Engineer: The target is a heavy-metal-associated domain-containing protein from Actinomycetes: MTELTLYVEGMGCRDCVREVTARLRDVPGVEAVAADHRRSVVLLIGSMSHSDVVAALEGTRFHIDRIDADSIETGSRQQSS

The starting minibinder is: SNSSEDVLALMARLVSEIARVRSELESGRRVERSEVEELRRKFERLVRRAKEEDVEADDALEFMRRNIDEAERAVQ

Here is the predicted structure of the unmutated complex.
């Protein structure tokens, strides 16, 4: 299971946040979505791939500036905060 | 400082705790009932924080609630 933190431009309105959230929720492997419009950040939880996430917003006014990935596991891995 | 300020960071942390408990239950290891009760308490606090911070989190909160419900059933 993976956590992706997306930094997304264009979520300046409530309808925009809802649209981004809905599109990302439909990505194969996404289990959960949360969005903080004040920080322009979206949290994704699941088994989704980066390429499918990027594709979900292609052709829209929303732009992903950065994706940070953390694994949810008990081994030696990057921090999840 | 105020480490509870970042709602999304708190969510990620709680999801990790839930996943660990699920993994222990799936492997047949005993999980204390009080440990699952603590997850519920943290979850309820997070629900209040998300509303206060106006974070769009209903989907993620429902995901966490479902997993905690399953853990509670497993330790009864």
């Amino acid at each position: 299971m993976t956590e992706l933190t997306l930094y997304v431009e264009g979520m300046g309105c409530r309808d925009c946040v809802r649209e981004v959230t809905a599109r990302l929720r439909d990505v194969p492997g996404v289990e959960a979505v949360a969005a903080d419009h004040r920080r322009s950040v979206v949290l994704l939880i699941g088994s989704m791939s980066h390429s499918d996430v990027v594709a979900a917003l292609e052709g829209t006014r929303f732009h992903i500036d950065r994706i940070d990935a953390d694994s949810i596991e008990t081994g030696s891995r990057q921090q999840s905060s | 400082s105020n480490s509870s300020e970042d709602v999304l960071a708190l969510m990620a942390r709680l999801v990790s705790e839930i996943a660990r408990v699920r993994s222990e239950l799936e492997s047949g290891r005993r999980v204390e009932r009080s440990e699952v009760e603590e997850l519920r308490r943290k979850f309820e606090r997070l629900v209040r924080r998300a509303k206060e911070e106006d974070v769009e989190a209903d989907d993620a909160l429902e995901f966490m609630r479902r997993n905690i419900d399953e853990a509670e059933r497993a330790v009864q």

Analyst: Every structure and outcome here is predicted, and nothing is measured.

Engineer: What comes of changing the binder's alanine 12 to arginine and aspartate 59 to glutamate?

Analyst: This variant scores below the start. In helix 1, Arg12 rests against the target's Glu3 and Leu43. In helix 3, Glu59 keeps the salt bridge to target Arg25 but loses the hydrogen bond to the target's Val33 backbone. Either substitution could be responsible.

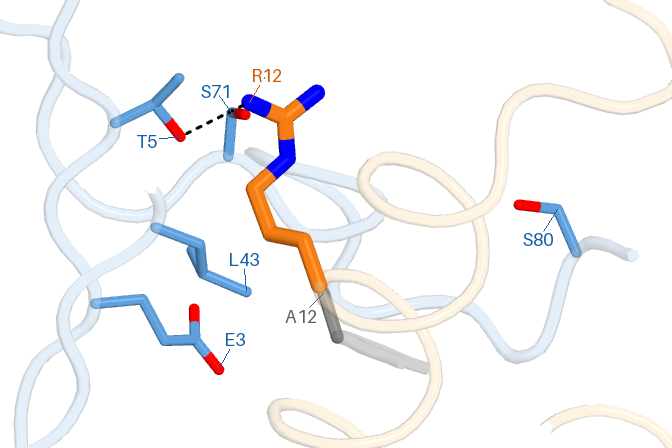
Alanine 12 to arginine near target Glu3 and Leu43, with the old side chain gray, the new orange and the target blue. In every panel, a dashed line is a polar contact in that particular model; the text goes by what most predictions agree on, which may be fewer bonds.

Engineer: And aspartate 54 to valine?

Analyst: It scores below the start. This loop position only grazes the target, and valine stays near its His37 while leaving its Arg14 and Arg38. Removing a negative charge near those arginines may cost some attraction.

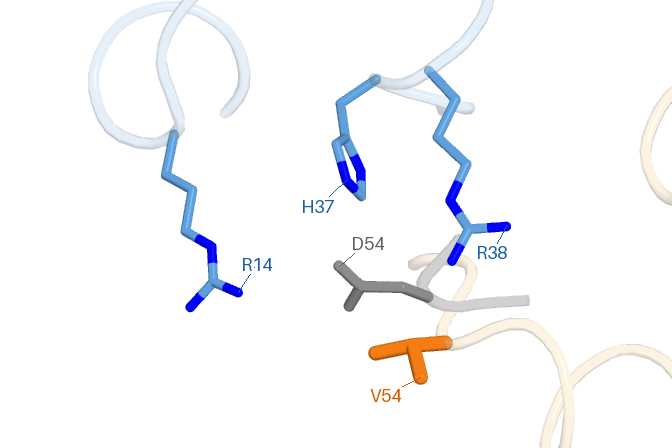
Aspartate 54 to valine, with target Arg14, His37 and Arg38.

Engineer: What about alanine 57 to glutamate?

Analyst: That scores far below the start. The loop alanine brushes target Ala34, and glutamate adds only a faint touch on target Val33. These contacts don't explain the drop.

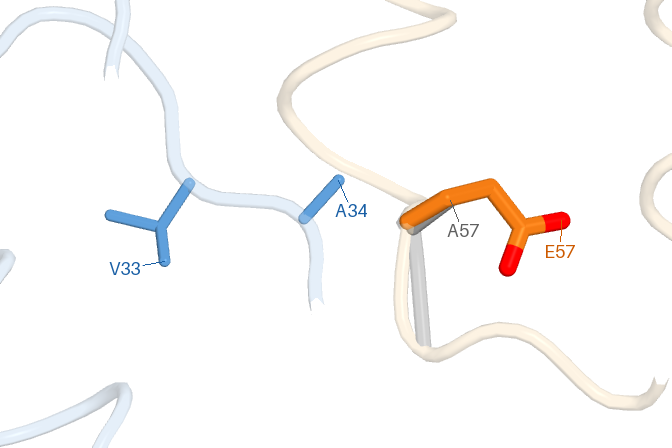
Alanine 57 to glutamate, beside target Val33 and Ala34.

Engineer: Aspartate 54 to leucine with glutamate 56 to isoleucine?

Analyst: The pair scores far below the start. Ile56 keeps the loop's backbone hydrogen bond to target Ala35 but no longer packs against it, and binder Asp59 loses its bond to target Val33. Removing two negative charges near the target's arginines may hurt, though their effects can't be separated.

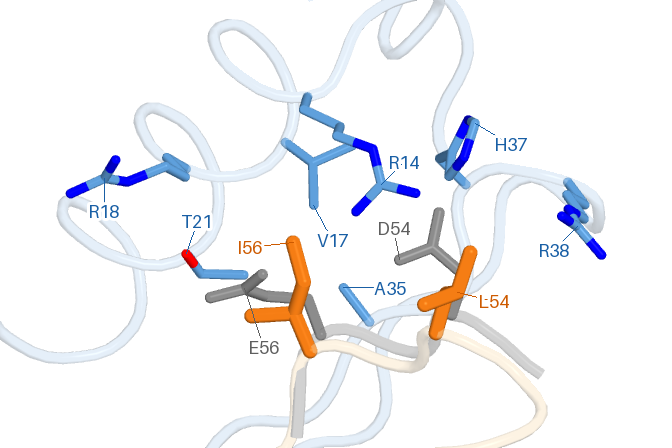
Aspartate 54 to leucine and glutamate 56 to isoleucine, near target Arg14, Val17, Ala35 and Arg38.

Engineer: How does aspartate 6 to threonine fare?

Analyst: It scores far above the start and becomes the best design so far. This loop residue gives up its salt bridge with target Arg39 but still lies against it. Binder Leu8 gains contact with target Val42, and binder Met11 with target Ala34 and Leu43, so helix 1 may settle better onto the target's strands.

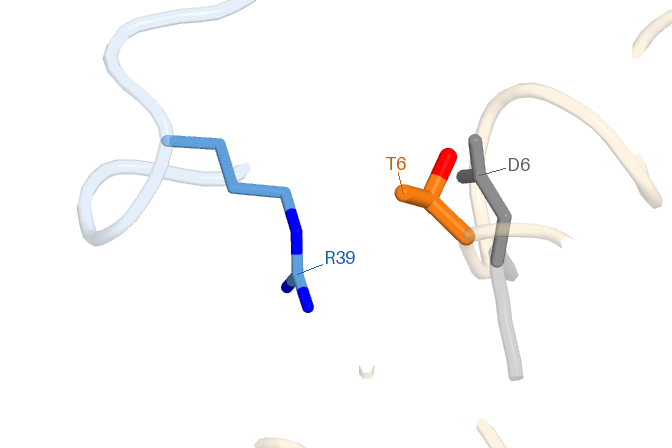
Aspartate 6 to threonine, beside target Arg39.

Engineer: Keeping Thr6, what about alanine 12 to glycine and alanine 60 to leucine?

Analyst: This scores above the best design so far, so both carry forward. Leu60, in helix 3, retains the backbone hydrogen bond to target Val33 and adds packing against target Ala32 and Ala34, small nonpolar residues that plausibly leave room for leucine. Gly12 has less contact with target Leu43, while binder Ser23 now meets target Thr74 and hydrogen-bonds to the neighboring Gly75 backbone. Neither substitution can be credited alone.

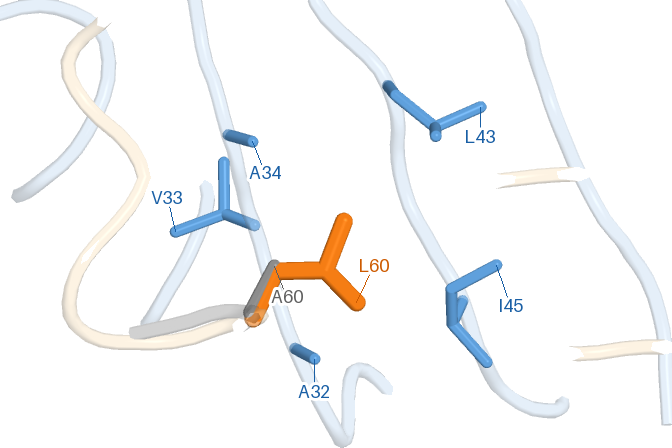
Alanine 60 to leucine, with target Ala32, Val33 and Ala34.

Engineer: From there, aspartate 59 to serine?

Analyst: It scores about level and isn't kept. Serine holds the hydrogen bond to the target's Val33 backbone without the salt bridge to its Arg25, suggesting that bridge is dispensable.

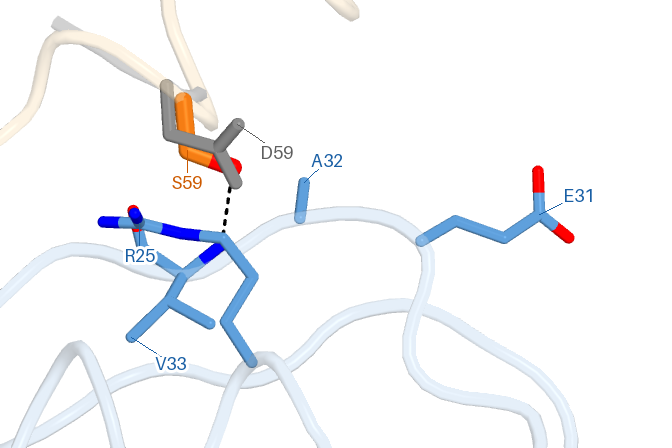
Aspartate 59 to serine, near target Arg25 and Val33.

Engineer: Serine 16 to arginine with glutamate 56 to aspartate?

Analyst: The result is essentially a tie, so neither stays. Arg16 extends from helix 1 to form salt bridges with target Glu3 and Asp70, where serine made little contact. The shorter Asp56 loses packing against target Ala35 but preserves their backbone bond.

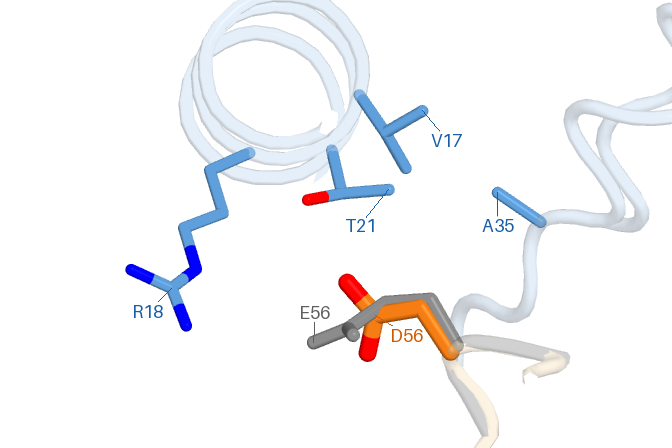
Glutamate 56 to aspartate, near target Val17 and Ala35.

Engineer: And serine 16 to arginine with aspartate 59 to serine?

Analyst: Again it scores about level, and neither is kept. The binder gains salt bridges to target Glu3 and Asp70 and loses the one to target Arg25. Since Ser59 alone changes little, the new bridges seem to add little.

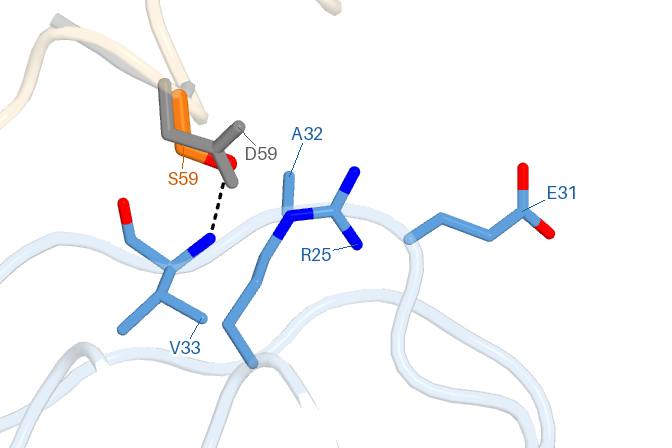
Aspartate 59 to serine, with target Arg25, Ala32 and Val33.

Engineer: What does glutamate 26 to alanine do?

Analyst: It scores about the same and is set aside. Neither side chain makes lasting contact with the target from this helix 1 position.

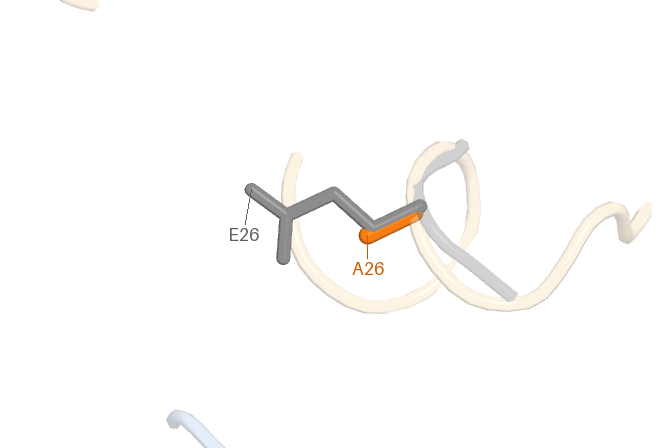
Glutamate 26 to alanine, with no target residue close enough to draw.

Engineer: Leucine 8 to phenylalanine?

Analyst: This variant scores far below the best design so far. From helix 1, leucine nestles against target Ala34, Ala35, Asp36 and Val41. The ring also reaches target Val42 and Leu43, but binder Ser23 loses its bond to target Gly75, and binder Glu56 its contact with target Val17. The extra bulk may shift the whole binder.

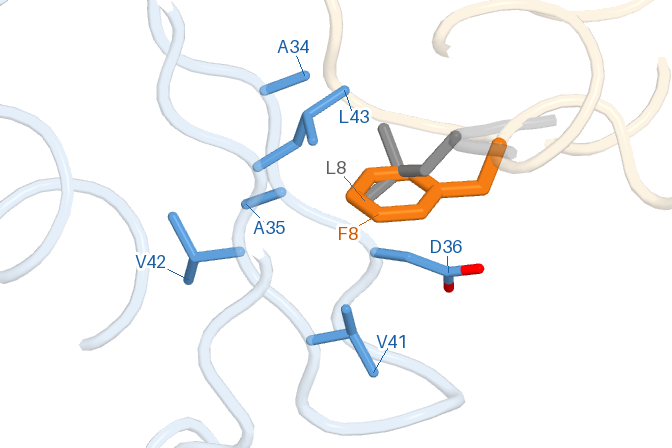
Leucine 8 to phenylalanine, among target Ala34, Asp36, Val41 and Leu43.

Engineer: What about glutamate 56 to aspartate alone?

Analyst: It scores roughly even, so glutamate stays. Aspartate preserves the packing against target Val17 and Ala35 and the backbone bond to the latter, so either acidic residue appears to fit.

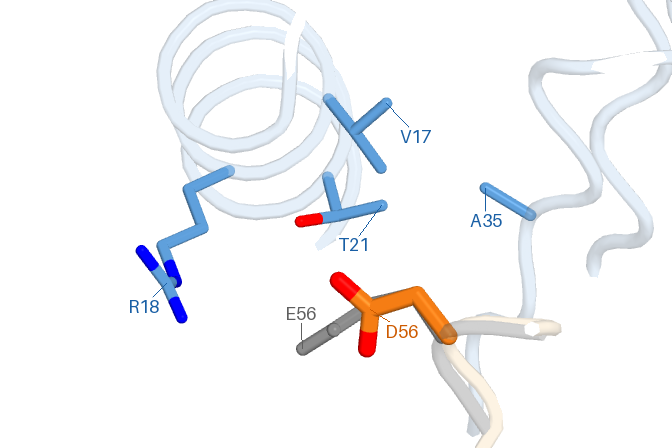
Glutamate 56 to aspartate, with target Val17, Arg18 and Ala35.

Engineer: Glutamate 24 to aspartate with alanine 57 to leucine?

Analyst: Together they score far below the best design so far. Position 24, in helix 1, has no stable target contact either way. Leu57 still only skims target Ala34, yet binder Ser23 loses its hold on target Thr74 and Gly75. Given the earlier glutamate result, position 57 is the likelier cause.

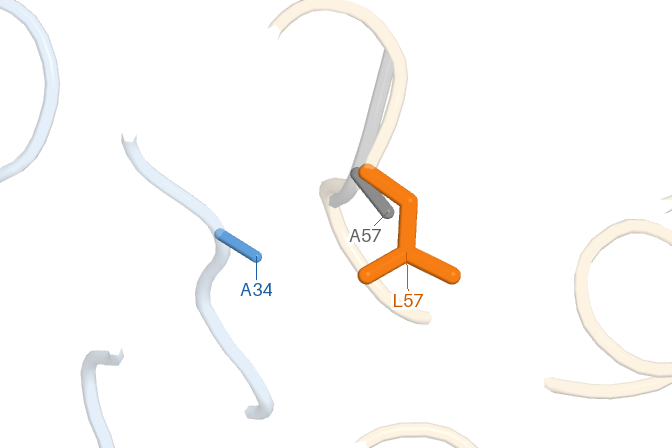
Alanine 57 to leucine, beside target Ala34.

Engineer: Leucine 8 to tyrosine with glycine 12 to leucine?

Analyst: That scores far below the best design so far. Tyr8 hydrogen-bonds to target Thr5 and meets target Val41 and Leu43, but leaves the target's Ala34 to Asp36 stretch. Leu12 also presses on that Leu43. Two larger side chains may crowd this helix face.

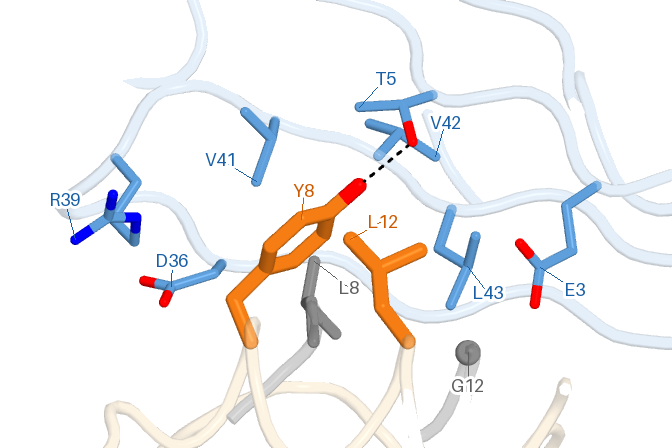
Leucine 8 to tyrosine and glycine 12 to leucine, near target Thr5, Val41 and Leu43.

Engineer: Glutamate 56 to aspartate plus aspartate 59 to serine?

Analyst: The pair scores about level and isn't adopted. The hydrogen bonds to the target's Ala35 and Val33 backbone survive, and Ser59 replaces the salt bridge to target Arg25 with a hydrogen bond.

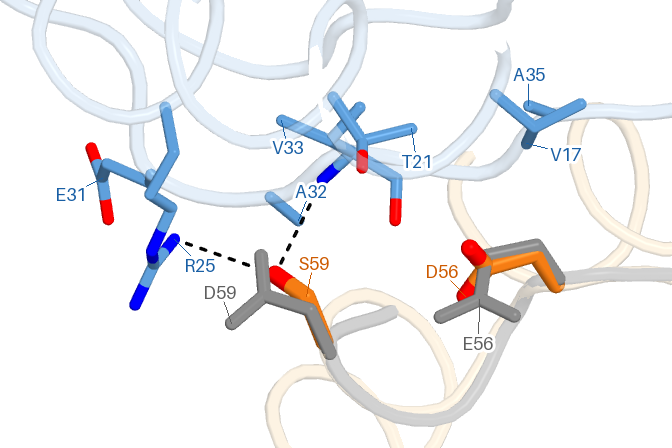
Glutamate 56 to aspartate and aspartate 59 to serine, with target Arg25, Val33 and Ala35.

Engineer: Alanine 57 to isoleucine?

Analyst: It scores far below the best design so far. Isoleucine makes fuller contact with target Ala34, but binder Leu60 loses its backbone bond to target Val33, and binder Ser23 its contacts. All three larger residues tried here accompany large drops, suggesting the loop needs a small one.

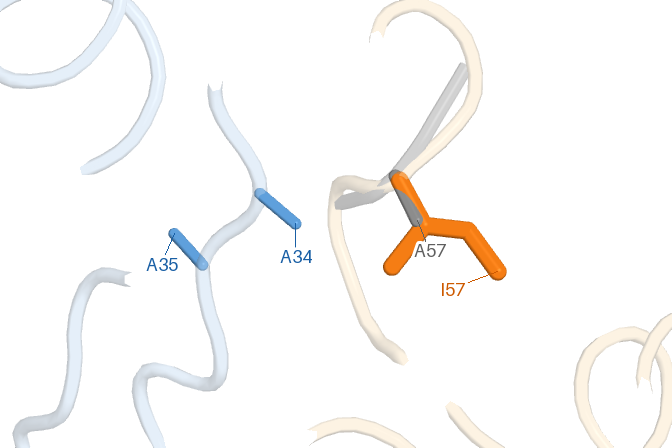
Alanine 57 to isoleucine, beside target Ala34 and Ala35.

Engineer: Phenylalanine 63 to tyrosine?

Analyst: The two score about alike, and phenylalanine stays. Either ring lies against target Glu31, Ala32 and Ile45 from helix 3, and the hydroxyl brings no evident gain.

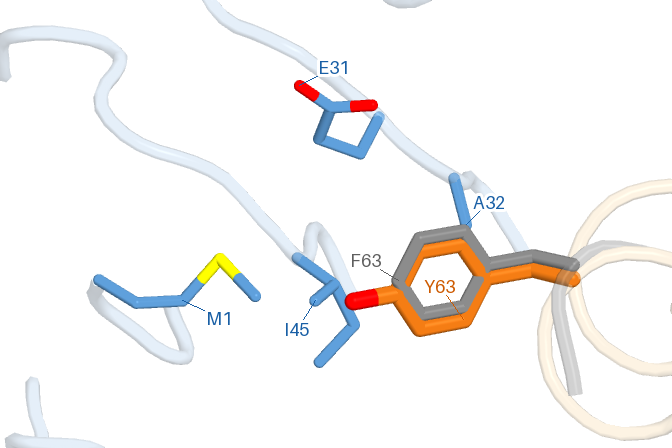
Phenylalanine 63 to tyrosine, near target Glu31, Ala32 and Ile45.

Engineer: Which design is best overall?

Analyst: The one combining aspartate 6 to threonine, alanine 12 to glycine and alanine 60 to leucine. It scores far above the start, with a confidently predicted interface: SNSSETVLALMGRLVSEIARVRSELESGRRVERSEVEELRRKFERLVRRAKEEDVEADDLLEFMRRNIDEAERAVQ

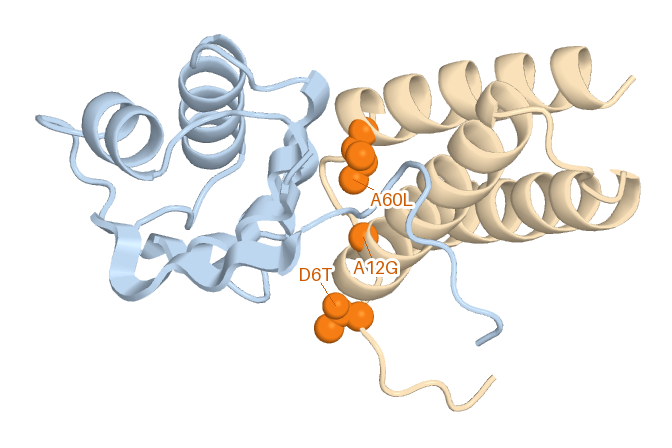
The final complex, with the target pale blue, the binder pale orange and side chains that differ from the start as orange spheres.

Engineer: What does this target want from a binder?

Analyst: The predictions favor nonpolar packing across its strands: binder Leu8 on target Ala34 and Val41, binder Leu60 on target Ala32 and Ala34, and binder Val15 and an aromatic residue at 63 on target Ile45. Leu60's benefit is seen only alongside Gly12. Beside target Arg39, threonine is strongly preferred to aspartate at binder position 6.

They also favor hydrogen bonds to the target's backbone, from binder position 56 to Ala35, from 59 and 60 to Val33, and from Ser23 to Gly75. Either acidic residue serves at 56, and aspartate or serine at 59, while extra salt bridges show no clear benefit. On the binder, the predictions argue against aromatic rings at 8, enlarging Ala57, and replacing the loop's acidic residues with hydrophobic ones.